# Mutating a nanobody against a bacterial GNAT family N-acetyltransferase

Target acetyltransferase: MIQLARQDQEIEHCFAVMRQLRPHLQADAFVATVRAQMAEGYQLAYLRNGDAIACVAGFRIQRTLVAGKSLYIDDLATDETIRSRGHGAAMMAWLRQLAVAEGCGEIHLDSGVQRHRAHRFYLNRNMDIVAHHFSELLKHD

Starting nanobody, numbered sequentially along the chain: QVQLVESGGALVQPGGSLRLSCAASGFTLSDAVMRWYRQAPGKEREWVAGMVNDIGYTSYEDSVKGRFTISRDDARNTVYLQMNSLKPEDTAVYYCNVYLKRDYWGQGTQVTVSS

All structures and binding effects here were predicted from modelled interfaces, not measured.

## 1. S59P

S59, in the binder's CDR2, had no assignable contacts, since the starting nanobody could not be placed reliably on the target. With S59P, the predicted interface was more stable, and the mutant became the working design. The proline packed against the target's helical A101 and E102. Its rigid ring may have steadied this stretch of the binder.

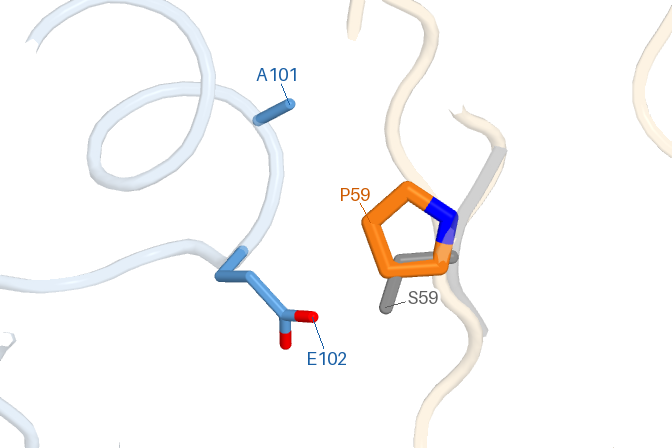
S59P near target A101 and E102, with the old side chain gray, the new one orange and target residues blue. Dashes in these pictures mark polar contacts in a single prediction; the text follows the consensus of the predictions, so the two can differ.

## 2. G50P/Y57V/P59R/Y99N

In CDR2, G50 grazed target A101, Y57 packed on L98 and E102 and hydrogen-bonded to the latter, and P59 lay against A101 and E102. In CDR3, Y99 rested on target V100. Together, the mutations sharply reduced predicted engagement and were dropped. No reliable binding mode remained. Losing two aromatic rings could have mattered, but no single mutation could be blamed.

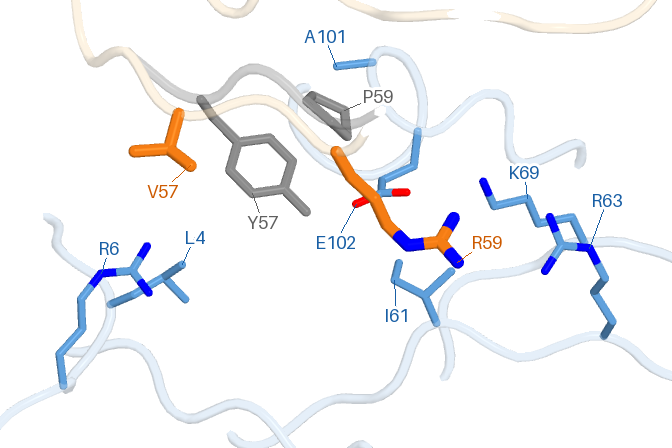
Y57V and P59R laid onto the earlier pose, with target residues including K69, A101 and E102.

## 3. V52A

The binder's V52, in CDR2, packed against Q97 on the target helix. V52A was predicted to make a far better binder and was carried forward. Alanine kept that contact, while binder I55 gained packing on target Q97 and L98, and binder R35 lost its packing on A101. Trimming the branched valine probably let the loop settle closer to the helix.

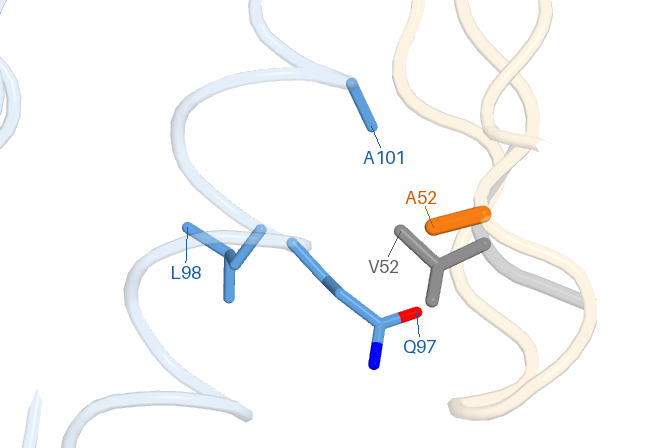
V52A with target Q97, L98 and A101.

## 4. P59S

The binder's P59 still packed on target A101 and E102. One would expect the P59S mutant to bind far more weakly than the working design, so proline stayed. Serine touched and hydrogen-bonded to E102, and binder Y57 reached A101, but both position 59 and the framework residue W47 stopped packing on A101. In this background, the new bond apparently could not repay those losses.

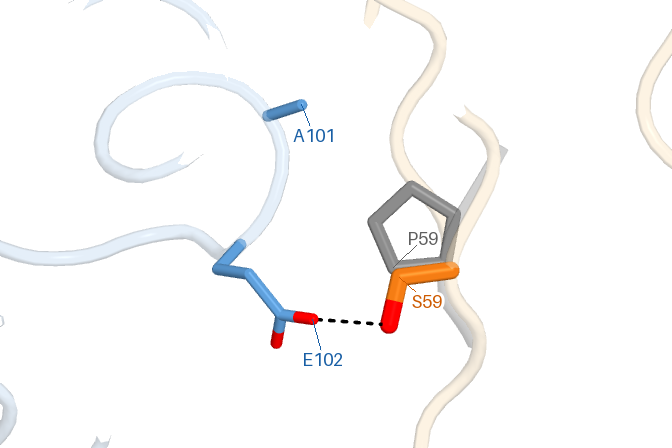
P59S with target A101 and E102.

## 5. P59M

P59M put a long, flexible side chain where proline met target A101 and E102. The mutant performed far worse in the predictions and was discarded. It had no dependable placement on the target, perhaps because methionine was too large for this position.

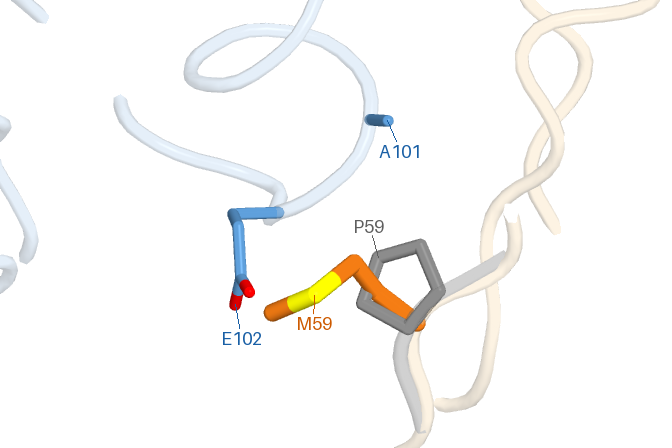
P59M laid onto the earlier pose beside target A101 and E102.

## 6. D54T

D54, in CDR2, made only glancing contact with target Q97. With D54T, predicted association was strongly disfavored, and aspartate was retained. Threonine did form a hydrogen bond to Q97, so the contacts did not explain the loss. Its branching next to the backbone may have suited the loop poorly.

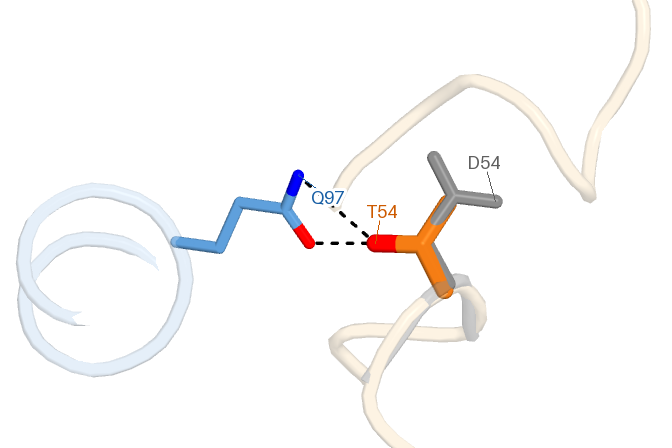
D54T beside target Q97.

## 7. R35M

R35, in CDR1, packed on target V100 and hydrogen-bonded to its backbone. After R35M, the modelled interface was much less stable, and arginine stayed. The mutant found no convincing pose. Backbone carbonyls near a helix end often lack partners, and methionine, though able to pack, could not have replaced arginine as a donor.

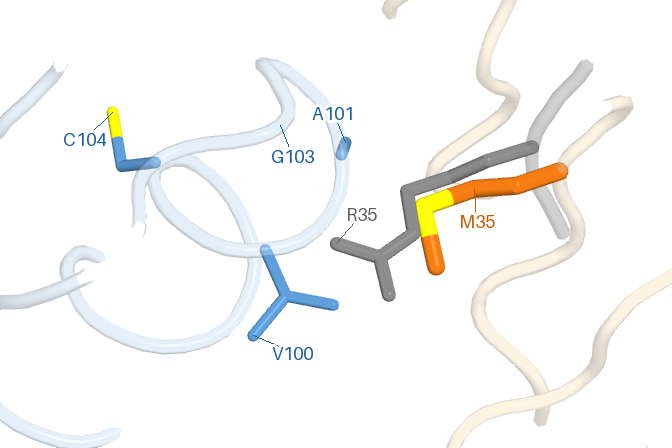
R35M with target V100, A101, G103 and C104.

## 8. Y57R

The binder's Y57 lay against target L98 and E102 and hydrogen-bonded to E102. Y57R greatly reduced predicted engagement and was not kept. The binding mode became uncertain. Although arginine can pair with glutamate, it probably made a poor substitute for a flat ring against the leucine.

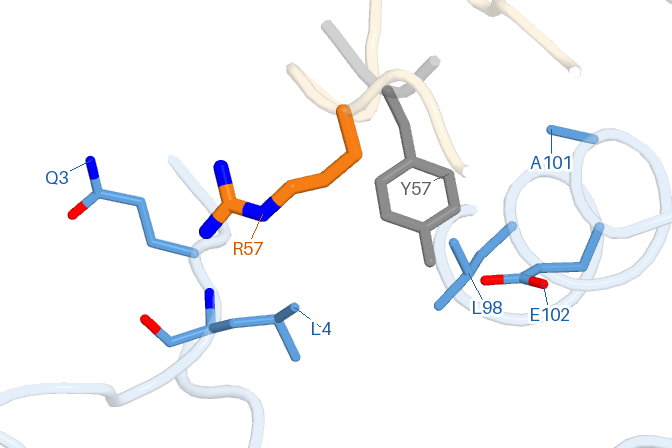
Y57R with target residues including L98, A101 and E102.

## 9. I55L

I55, in CDR2, packed on W94, Q97 and L98 along one face of the target helix. I55L was predicted to leave a far poorer binder, so isoleucine remained. The mutant could not be positioned with confidence. These side chains are equal in size but branch differently, which suggested that shape mattered as well as hydrophobicity.

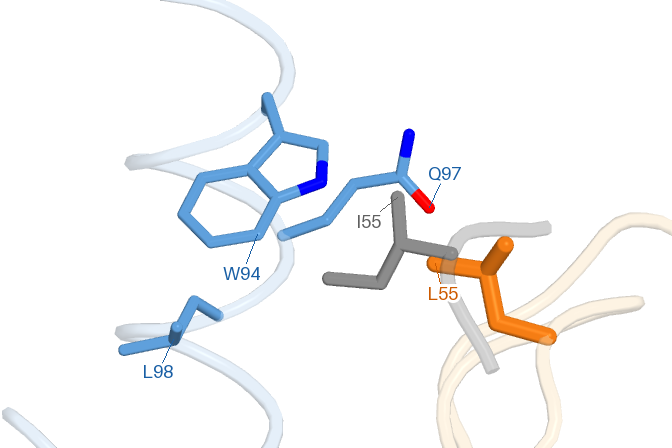
I55L laid onto the earlier pose against target W94, Q97 and L98.

## 10. G50N

The binder's G50, which has no side chain, only brushed target A101. The G50N mutant would be expected to bind much more weakly, and it was set aside. No trustworthy pose emerged, possibly because there was too little room for asparagine.

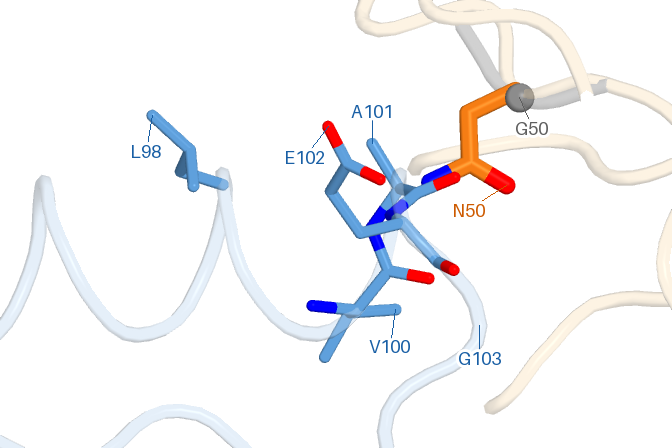
G50N laid onto the earlier pose near target L98 and V100 through G103.

## 11. G50S

G50S placed a smaller polar side chain at the same light contact with target A101. Its predicted performance fell far below the working design's, and glycine stayed. Serine packed on A101 and hydrogen-bonded to its backbone, and binder Y57 also reached A101. However, binder W47 lost its own bond to that backbone and its packing on A101 and E102. Even a small side chain seemed to displace the tryptophan.

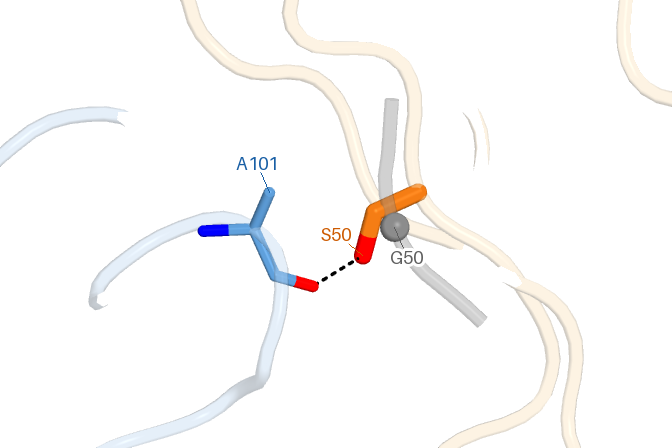
G50S beside target A101.

## 12. Y57F

Y57F removed only the hydroxyl from the binder tyrosine that packed on target L98 and E102 and hydrogen-bonded to E102. Predicted association was disfavored, and tyrosine was kept. Phenylalanine held both packing contacts and added A101, but lost the hydrogen bond. The setback was milder than with arginine, suggesting that the ring supported the pose and the hydroxyl strengthened it.

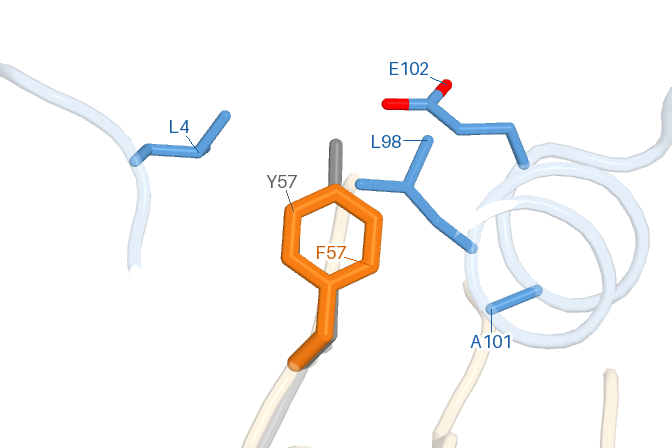
Y57F with target L4, L98, A101 and E102.

## 13. N53D/D54Q/G56N/P59S

Among these CDR2 residues, N53 and G56 had no persistent target contact, D54 skimmed target Q97, and P59 packed on A101 and E102. The modelled interface became more stable, and this mutant took over as the working design.

Binder Q54 hydrogen-bonded to Q97, while D53 and N56 made no steady contact. As in mutant 4, binder S59 touched and bonded to E102 and Y57 reached A101, but this time W47 kept its packing on A101. Glutamine's longer reach or a reshaped loop may have helped, though no mutation could be credited individually. P59S alone had been strongly unfavorable, so its effect apparently depended on its neighbors.

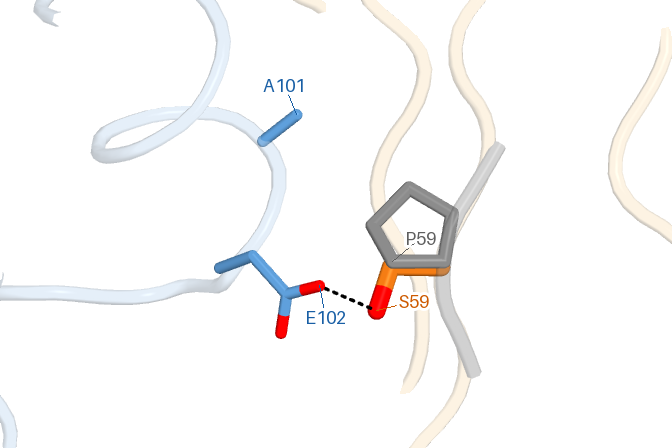
P59S, one of this mutant's changes, with target A101 and E102.

## 14. M34A

M34, in CDR1, had no lasting contact with the target. M34A left predicted engagement about the same and was not adopted. Alanine made no steady contact either. This position usually points into a nanobody's core, which would explain its small effect on the interface.

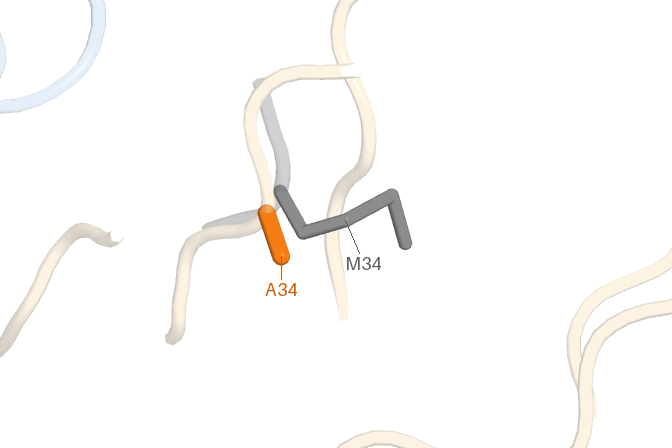
M34A, with no target residue close enough to draw.

## 15. S59E

The binder's S59 touched target E102 and hydrogen-bonded to it. S59E was predicted to give a much poorer binder, so serine remained. The mutant lacked a reliable pose. Glutamate added bulk, as methionine had, and probably also brought charge repulsion with E102.

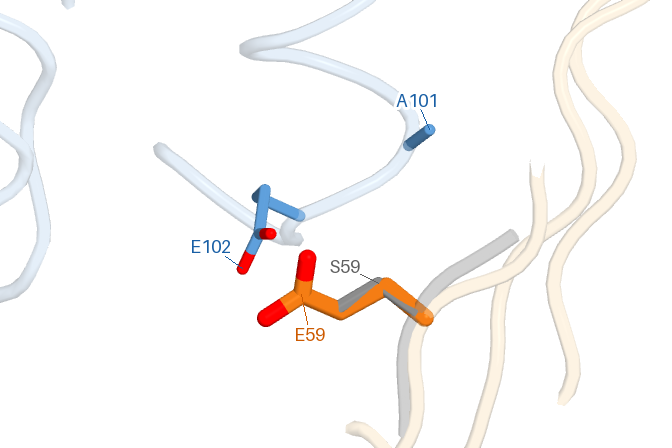
S59E laid onto the earlier pose beside target A101 and E102.

## 16. R35V/G50M/I55Y/Y57K

Binder R35 held target V100, and G50 grazed A101. I55 covered target W94, Q97 and L98, while Y57 packed on L98, A101 and E102 and bonded to E102. One would expect far weaker binding from this mutant, which was discarded. Its placement was unresolved. Each position had already proved sensitive on its own, so several mutations may have contributed.

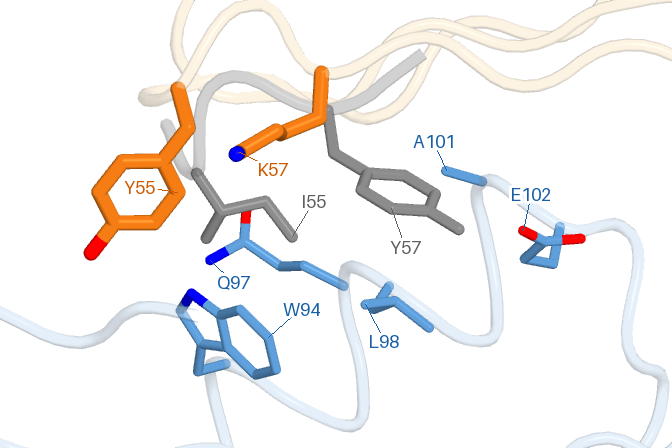
Y57K and I55Y laid onto the earlier pose with target W94, Q97, L98, A101 and E102.

## 17. V33T/R35E/Y57S/Y99R

V33, in CDR1, packed on target Q97, V100 and A101. Binder R35 and Y99 both met V100, and Y57 spanned L98, A101 and E102. The mutant performed far worse in the predictions and was dropped. No credible pose survived. Losing the arginine donor and the Y57 ring might have sufficed, so little could be concluded about V33T or Y99R.

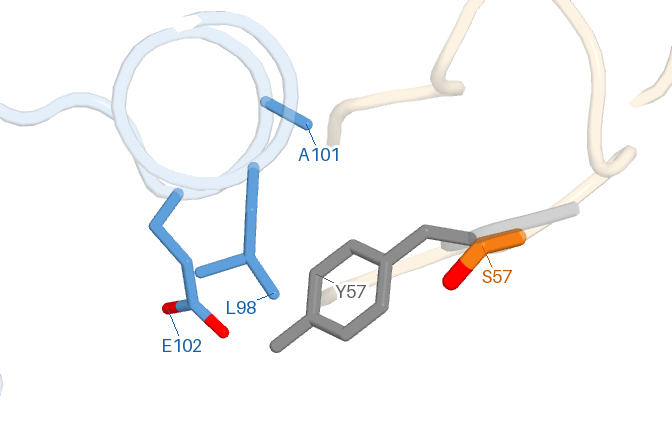
Y57S laid onto the earlier pose near target L98, A101 and E102.

## 18. D31G

D31, in CDR1, made no sustained contact with the target. With D31G, predicted association was on par with the working design, which was left unchanged. Glycine also had no steady contact, so the aspartate probably contributed little to the interface.

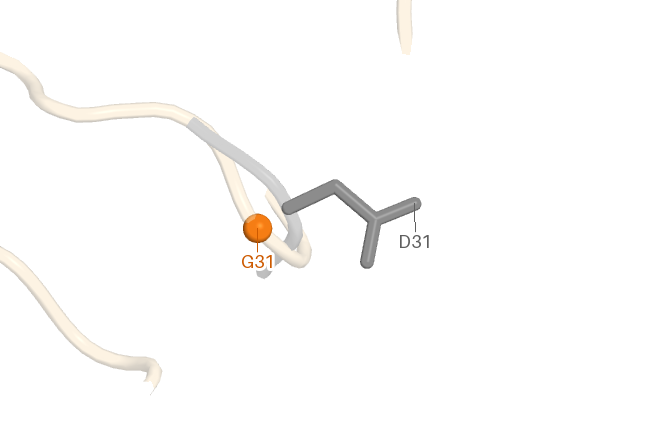
D31G, with no target residue near enough to show.

## The resulting design

The best design was mutant 13, which differed from the start by V52A/N53D/D54Q/G56N, position 59 having returned to serine. It had a confidently modelled interface and was predicted to bind far better than the starting nanobody.

Final sequence: QVQLVESGGALVQPGGSLRLSCAASGFTLSDAVMRWYRQAPGKEREWVAGMADQINYTSYEDSVKGRFTISRDDARNTVYLQMNSLKPEDTAVYYCNVYLKRDYWGQGTQVTVSS

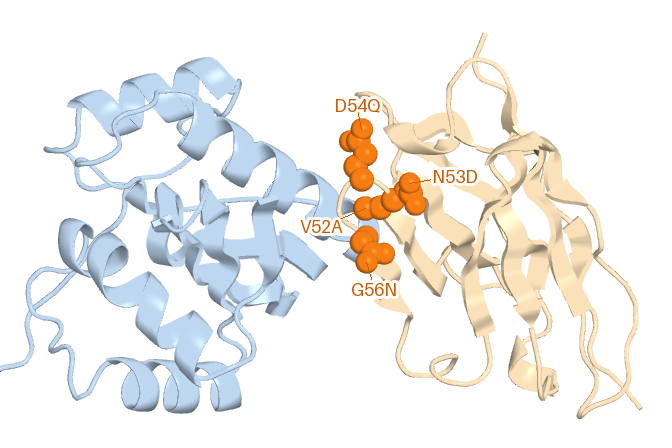
The whole final complex, with the target pale blue, the binder pale orange and side chains that differ from the start as orange spheres.

## What this target wants from a binder

The predictions favored covering the target helix from W94 to E102, along with the adjoining loop residue G103. On the binder, they favored isoleucine at 55 against target W94, Q97 and L98, and tyrosine at 57, with its ring on L98 and its hydroxyl available to E102. Binder R35 and W47 supplied hydrogen bonds to the backbone of target V100 and A101. Binder V33 and Y99 added hydrophobic packing around V100, although neither was tested alone.

Small residues were preferred in between: glycine at binder position 50, alanine at 52, and proline or serine at 59, depending on the surrounding loop. Serine there was favored in combination with D53, Q54 and N56, with Q54 bonding to target Q97.

The predictions argued against adding a side chain at 50, placing a long or acidic one at 59, or replacing R35, I55 or Y57, even conservatively at the last two. A new hydrogen bond did not by itself make a better design, especially when binder W47 lost its hold on target A101.